Student: How does a binder grip a site where arginines and acidic residues lie among aromatic and aliphatic side chains, many of them on loops? The target is a DUF4232 domain-containing protein from Streptomyces, possibly a single domain of it, and the design is a 94-residue minibinder.

The target sequence is: MAIEAGSVCTSLTDRRYEVSCGTTAFGDIRYNCTAGQRVRCPRTAAVTLRNVGRIPMAVIVVSGVREGDRRFAPPTALAPGSTVTLRPRPEGGYFFDILVRSVKPGHGVVKVLAVR

The starting binder is: QPPPIVVNVTAAELEELDRLWKIVGMTEDKAEYREALRKIRAIHEKHGVPFDPREFLERRVVAIAVIPSGKYLWVRIEWDDGEVKIYQFRRVPQ

Predicted starting complex, target first:
């Protein structure tokens, strides 16, 4: 299922595992576009997240200019109650995924507020 | 970010690597952790890619991402000193 406003990404452990908040691996975090499609696939420009849990989180944008290119952005801190808007790098490129990491022990919860 | 280490694998190995790397990321059981690393090592070395499990047993891993992407599986590992390693596993025909 594609992420949309109201979607929730949950860290199940405080361990080293970063949870993918995306729903597709092929061309966009929302749109299941496969390589070689003849129809132009829409692209996600931005995702706004809020940390609705009790522990600090970090979020990582995965973006790139082509299917086989994955750039992992430096982690962006997301304190409890805070909101961030994430965009691909470079702008206009593929927005492949958002990874969420718990920074402290506990169950982390990040809510999608908006998708553009 | 460092360039990815590319490993060409079978479809079955790609599925198994997805499972094993998730165990490495999530498990709290030391025996399960060691066994997953042993199996990962076996697959890597079958394809000519050295794998030293001491990097996971003797160093502190702070983040692992396991991202399936069609015929690819991306694995990013970060250690507590900031070192990063990225694998790109590619499903190829036998």
């Amino acid at each position: 299922m594609a992420i949309e406003a109201g979607s929730v990404c949950t860290s199940l452990t405080d361990r080293r595992y970063e949870v993918s908040c995306g729903t597709t691996a092929f061309g966009d975090i929302r749109y299941n576009c496969t390589a070689g499609q003849r129809v132009r696939c829409p692209r996600t420009a931005a995702v706004t997240l809020r940390n609705v849990g009790r522990i600090p989180m970090a979020v990582i944008v995965v973006s790139g200019v082509r299917e086989g290119d994955r750039r992992f952005a430096p982690p962006t801190a997301l304190a409890p109650g805070s909101t961030v808007t994430l965009r691909p790098r470079p702008e206009g490129g593929y927005f492949f995924d958002i990874l969420v990491r718990s920074v402290k022990p506990g169950h982390g919860v990040v809510k999608v507020l908006a998708v553009r | 970010q460092p360039p990815p280490i590319v490993v060409n694998v079978t479809a079955a190995e790609l599925e198994e690597l997805d499972r094993l790397w998730k165990i490495v990321g999530m498990t709290e059981d030391k025996a399960e952790y060691r066994e997953a690393l042993r199996k990962i090592r076996a697959i890597h070395e079958k394809h000519g890619v050295p794998f030293d499990p001491r990097e996971f047993l003797e160093r502190r891993v702070v983040a692992i991402a396991v991202i399936p992407s069609g015929k690819y599986l991306w694995v990013r590992i970060e250690w507590d000193d900031g070192e990063v390693k990225i694998y790109q596993f590619r499903r190829v025909p036998q």

Tutor: It has to cover the greasy surfaces while leaving charged groups with partners or access to water. Nothing here has been measured, so all structures and effects on binding are computed predictions.

Student: Take Met26Gly + Ile67Ala in the binder. Met26, in the first helix, rests against target Tyr17, and Ile67, in the second strand, against target Phe72 and Leu99.

Tutor: This mutant is predicted to impair binding severely, so the starting design remains the current lead. The mutant cannot be placed reliably on the target. Losing hydrophobic surface probably hurts, but the two replacements cannot be judged separately.

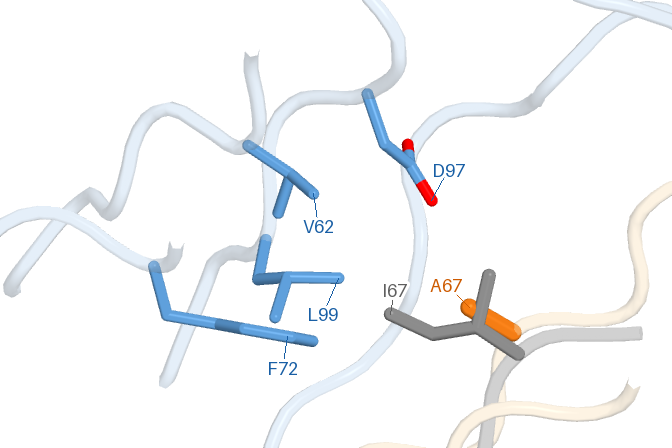
Ile67Ala near target Val62, Phe72, Asp97 and Leu99, with the old side chain gray, the new one orange and target residues blue. Here and below, any dashes link polar atoms that lie close in one sampled model; the text goes by what most predictions agree on, which may be fewer bonds.

Student: What about Tyr33Glu? That tyrosine, in the second helix, only grazes target Arg16.

Tutor: It is expected to enhance affinity and becomes the current lead. Glu33 forms a salt bridge with Arg16, which also gains contact with binder Ile64 but loses its hydrogen bond to the backbone of binder Thr27. Pairing opposite charges likely outweighs that loss.

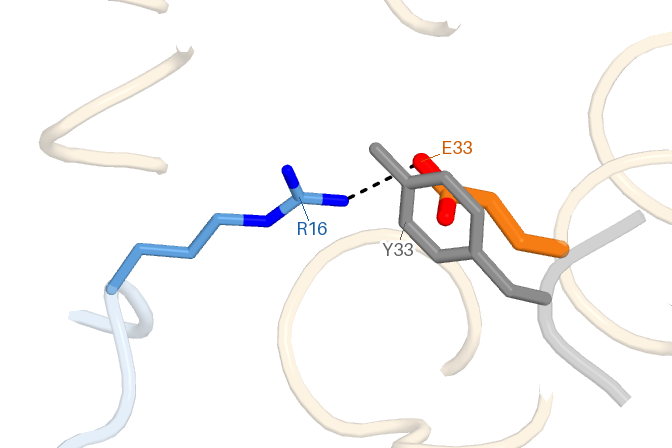
Tyr33Glu beside target Arg16.

Student: Binder Met26 now touches target Leu12 and Tyr17. How does Met26Tyr fare?

Tutor: It ranks lower than the current lead. Tyrosine touches the same residues, so the contacts don't explain the drop, though a rigid ring may fit less comfortably than flexible methionine.

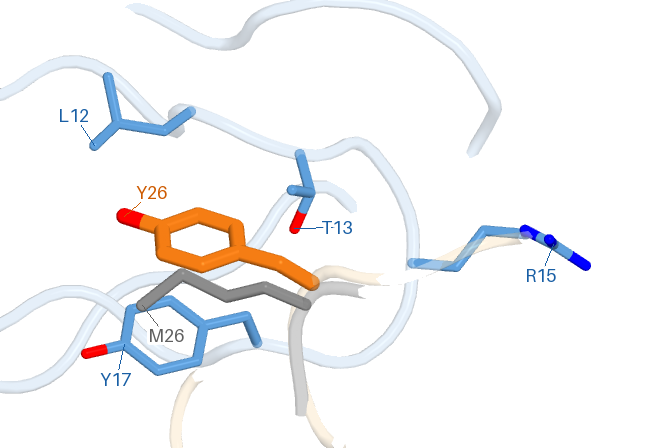
Met26Tyr with target Leu12, Thr13, Arg15 and Tyr17.

Student: And Met26Glu, at that same spot against Leu12 and Tyr17?

Tutor: The calculation strongly disfavors it. Glu26 still touches Tyr17 and its backbone hydrogen-bonds to target Arg15, but the Leu12 contact goes. Shielding a carboxylate from water among these largely nonpolar neighbors is probably costly.

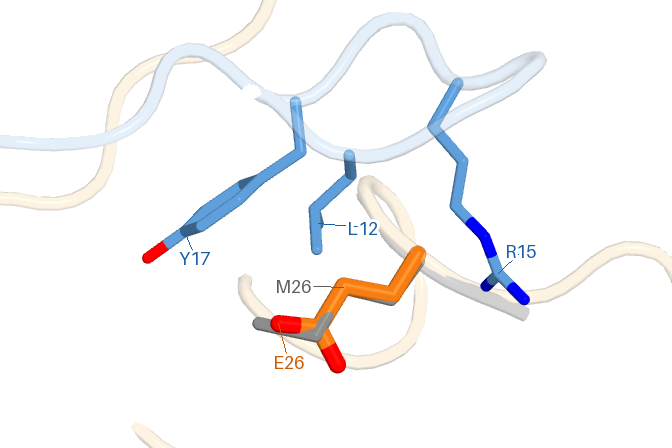
Met26Glu with target Leu12, Arg15 and Tyr17.

Student: Consider Ile64Lys + Ala65Leu, in the second strand. Ile64 makes backbone-to-backbone hydrogen bonds with target Arg16 and Glu18 and leans on Arg16. Ala65 just brushes target Glu18 and Leu99.

Tutor: Affinity is expected to fall sharply, and no dependable bound arrangement emerges. A positive charge near Arg16 or extra bulk beside the paired backbones could each be responsible.

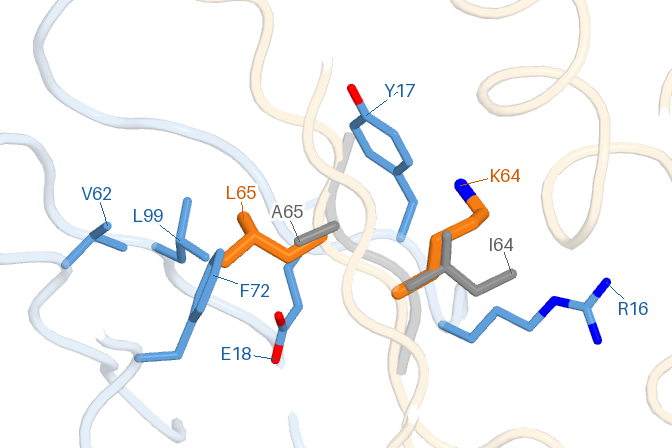
Ile64Lys + Ala65Leu, laid onto the earlier design's pose, with target Arg16, Tyr17, Glu18 and Leu99.

Student: What does Ala12Glu + Glu33Arg do? Binder Ala12, in the first helix, has no lasting target contact, while Glu33 pairs with target Arg16.

Tutor: It is computed to be highly unfavorable. Glu12 stays out of contact, and Arg33 brings a like charge close to Arg16, which loses its contacts with binder Val24 and Val61. Binder Arg76 does gain a salt bridge to target Glu18. Repulsion is a plausible cause, though Glu12 may contribute.

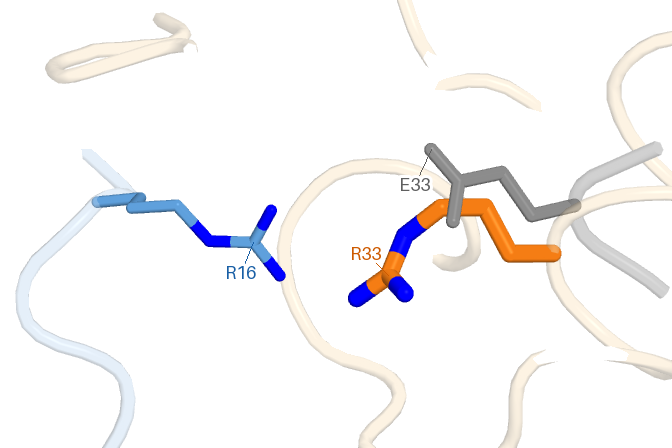
Glu33Arg beside target Arg16.

Student: How about Ile64Ser + Arg76Ala? Ile64 runs along target Arg16 and Glu18, and Arg76, in the third strand, lies against target Phe72.

Tutor: That mutant ranks far lower, and its position on the target is uncertain. Both side chains shrink, so lost packing is a reasonable guess, without singling out either.

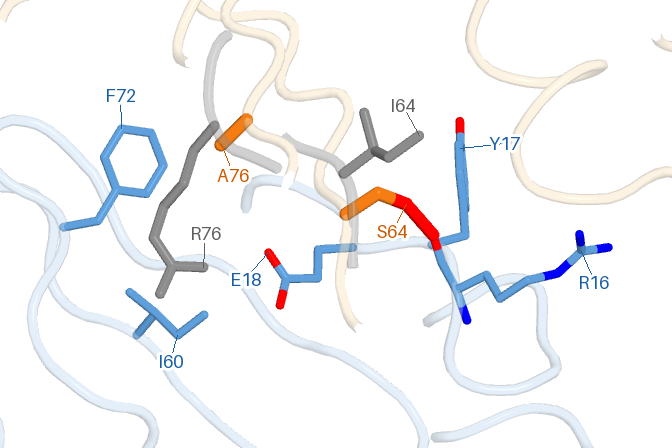
Ile64Ser + Arg76Ala with target Arg16, Tyr17, Glu18, Ile60 and Phe72.

Student: Next is Gln1Leu + Tyr72Phe. Binder Gln1 hydrogen-bonds to the backbone of target Arg70 and Phe72 and touches target Arg71. Binder Tyr72, in the third strand, scarcely reaches target Gly68.

Tutor: The pair is predicted to impair binding greatly. Leu1 lies against target Phe72 without those hydrogen bonds, the new phenylalanine skims target Glu67, and binder Arg76 pairs with target Glu18. Losing glutamine's polar grip may be the cause, but it isn't isolated here.

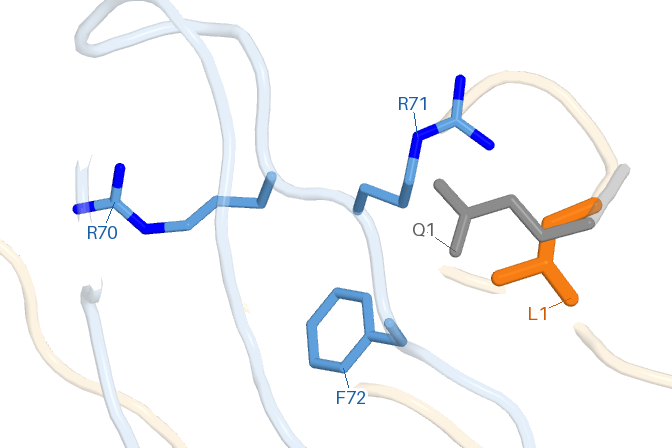
Gln1Leu with target Arg70, Arg71 and Phe72.

Student: What happens with Ala63Gly? This alanine, in the second strand, sits against target Glu18.

Tutor: The calculation favors it, and it joins Glu33 in the current lead. Gly63 only lightly meets target Arg16, Glu18 and Arg101. Binder Ala65 now contacts Glu18, and binder Arg76 forms a salt bridge with it, despite nearing positive Arg101. Removing the methyl group may give Glu18 room to settle.

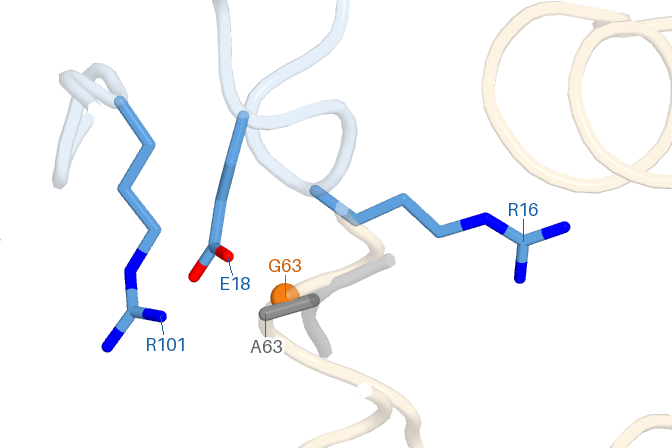
Ala63Gly with target Arg16, Glu18 and Arg101.

Student: And Glu33Arg alone, replacing the salt-bridge partner of target Arg16?

Tutor: It is expected to reduce affinity. Two positive charges again sit close, and Arg16 trades a hydrogen bond to the backbone of binder Val24 for one to binder Val61. This supports the idea that position 33 benefits from negative charge.

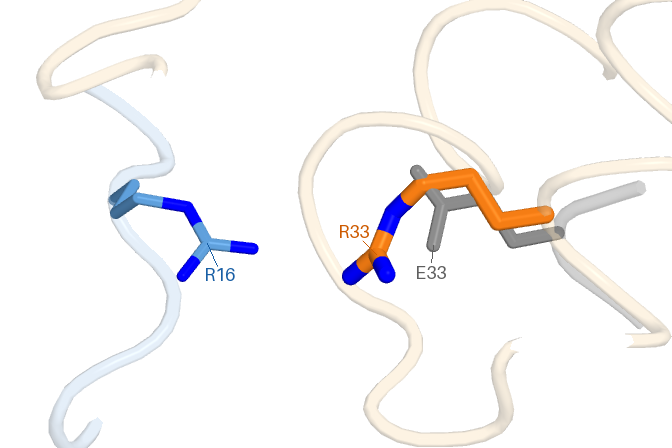
Glu33Arg next to target Arg16.

Student: Binder Leu57, in the third helix, makes no consistent contact with the target. What of Leu57Ser?

Tutor: Predicted binding is essentially unchanged, so the current lead stays. Serine doesn't engage the target either, which probably explains the indifference.

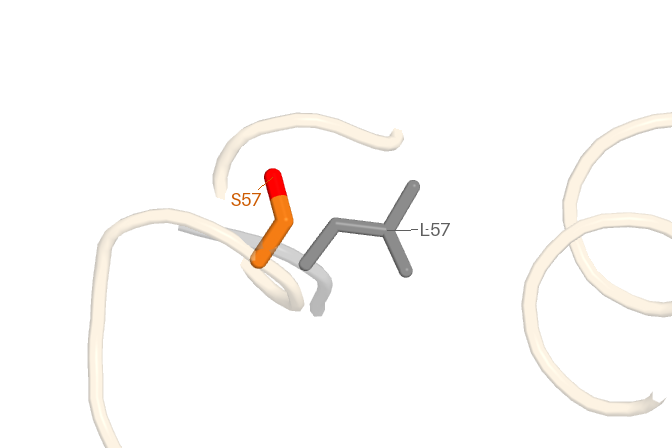
Leu57Ser, with no target residue near enough to draw.

Student: How does Met26Leu compare, given methionine's contacts with target Leu12 and Tyr17?

Tutor: It ranks about level and isn't kept. Leucine touches target Arg15 and Tyr17, and its backbone hydrogen-bonds to Arg15. A nonpolar side chain of similar size seems an adequate substitute.

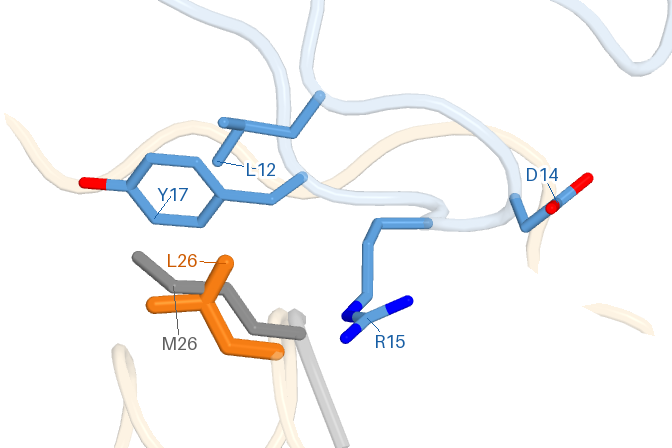
Met26Leu with target Leu12, Asp14, Arg15 and Tyr17.

Student: What about Arg60Asn, at a binder loop position with no persistent target contact?

Tutor: It is computed to be neutral, and the current lead stands. Asparagine likewise finds no regular partner, so this side chain seems to matter little to the interface.

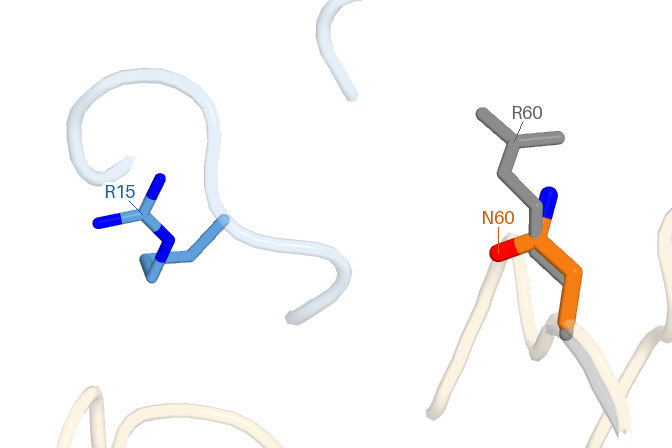
Arg60Asn near target Arg15.

Student: Now take Arg60Asn + Ala65Gly. Arg60 has no regular partner on the target, and Ala65 rests on target Glu18.

Tutor: This mutant is predicted to improve binding, and both replacements enter the current lead. Asn60 remains unengaged, the Gly65 backbone hydrogen-bonds to Glu18, and binder Arg76 reaches target Ile60. Since Arg60Asn alone is neutral, the glycine probably deserves the credit, perhaps by letting Glu18 approach the backbone.

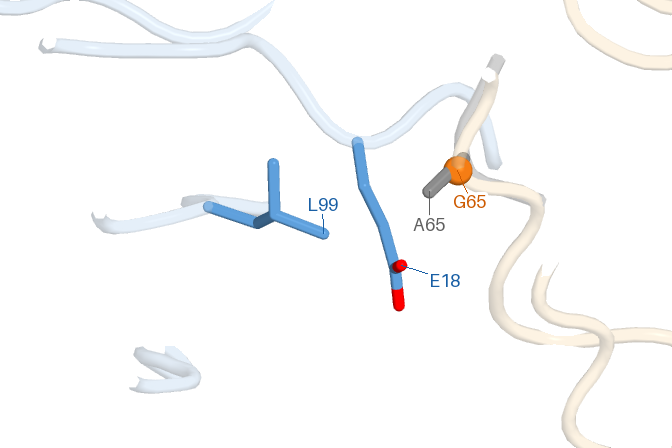
Ala65Gly with target Glu18 and Leu99.

Student: Binder Gly63 has only glancing contact with target Arg16, Glu18 and Arg101. What does Gly63Ser do?

Tutor: It ranks far lower. Serine hydrogen-bonds to Glu18 and Arg101 and presses against the latter, but binder Gln1 loses its packing with target Phe72, and binder Arg76 leaves target Ile60 and Arg101. As alanine also ranks below glycine, a side chain here may disturb its neighbors more than new hydrogen bonds can repay.

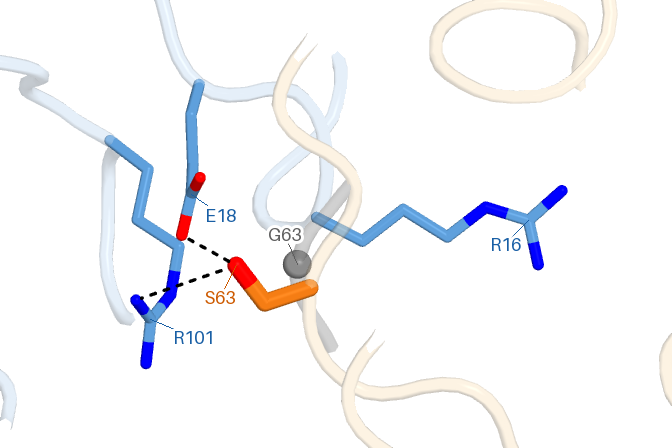
Gly63Ser with target Arg16, Glu18 and Arg101.

Student: In this lead, binder Met26 touches target Tyr17 and its backbone bonds to target Arg15. How does Met26Leu fare here?

Tutor: Expected affinity hardly moves, and methionine stays. Leucine contacts target Leu12 and Tyr17 without the Arg15 bond, which suggests that bond matters less than the nonpolar fit.

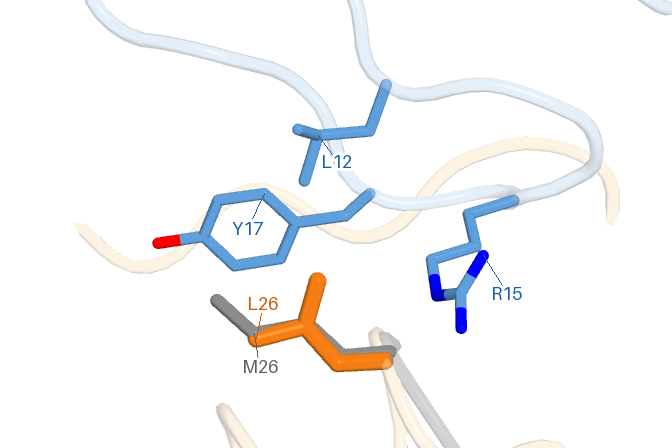
Met26Leu among target Leu12, Arg15 and Tyr17.

Student: And Met26Leu + Gly63Ser, changing both the methionine by target Tyr17 and the glycine by target Glu18?

Tutor: Together they are strongly disfavored by the calculation. Leu26 meets target Leu12 and Tyr17, Ser63 bonds to and presses on target Glu18 and Arg101, and the same Gln1 and Arg76 contacts disappear from the binder. The single mutants point to serine as the cause.

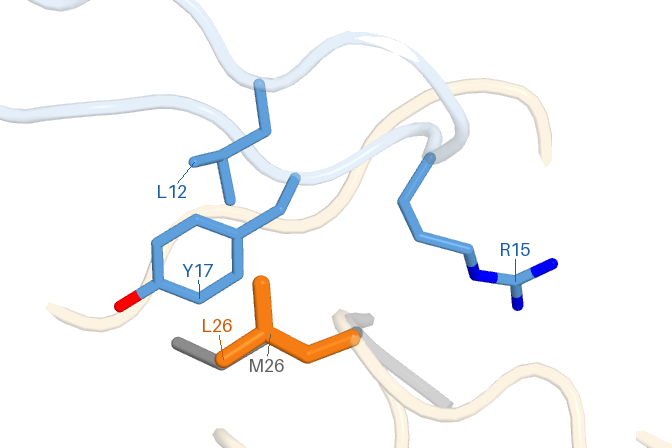
Met26Leu alongside target Leu12, Arg15 and Tyr17.

Student: Binder Trp79, in the third strand, has no sustained contact with the target. What does Trp79Phe do?

Tutor: It is predicted to leave binding much as it is, so the current lead keeps tryptophan. Phenylalanine also stays out of the interface, and one aromatic ring system probably stands in well enough for the other.

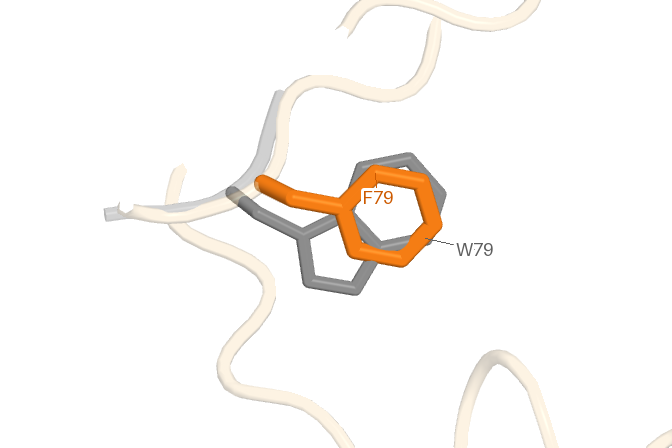
Trp79Phe, with no target residue close enough to show.

Student: What about Arg59Glu + Gly63Ser? Binder Arg59 lies in a loop without stable target contact, and Gly63 skirts target Arg16, Glu18 and Arg101.

Tutor: A large reduction in affinity is expected. Glu59 finds no partner, while Ser63 again engages Glu18 and Arg101. Binder Arg76 leaves target Ile60 and Arg101, and binder Glu78 loses its salt bridge to Arg101. Serine is again the likely cause, given its effect alone.

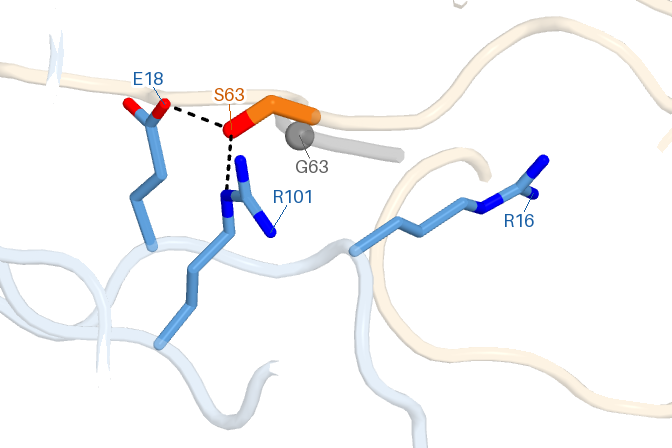
Gly63Ser beside target Arg16, Glu18 and Arg101.

Student: Which design ranks highest overall?

Tutor: The one carrying Tyr33Glu + Arg60Asn + Ala63Gly + Ala65Gly. It ranks far higher than the start, and its interface is predicted with confidence.

Its sequence is: QPPPIVVNVTAAELEELDRLWKIVGMTEDKAEEREALRKIRAIHEKHGVPFDPREFLERNVVGIGVIPSGKYLWVRIEWDDGEVKIYQFRRVPQ

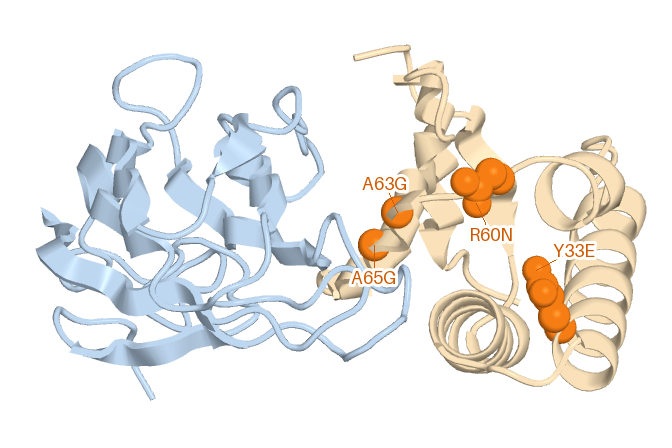
The whole final complex, with the target pale blue, the binder pale orange and the side chains that differ from the start as orange spheres.

Student: So what does this target want from a binder?

Tutor: The predictions favor a strand lying close along target Arg16 to Glu18, with binder Ile64 pairing backbone to backbone and glycines at 63 and 65, which probably leave room for Glu18. They also favor an acidic side chain at binder position 33, facing target Arg16, and a medium-sized nonpolar one, methionine or leucine, at 26 against target Tyr17.

Around target Phe72, the modelled interface uses the binder's hydrophobic Ile67, hydrogen-bonding Gln1 and long, basic Arg76, which also pairs with target Glu18. These and Ile64 look worth keeping, though each is replaced only alongside another residue. Binder positions 57, 60 and 79 tolerate the replacements tried.

The calculation disfavors a positive charge at 33, glutamate or tyrosine at 26, and serine at 63, even though that serine adds hydrogen bonds to the target.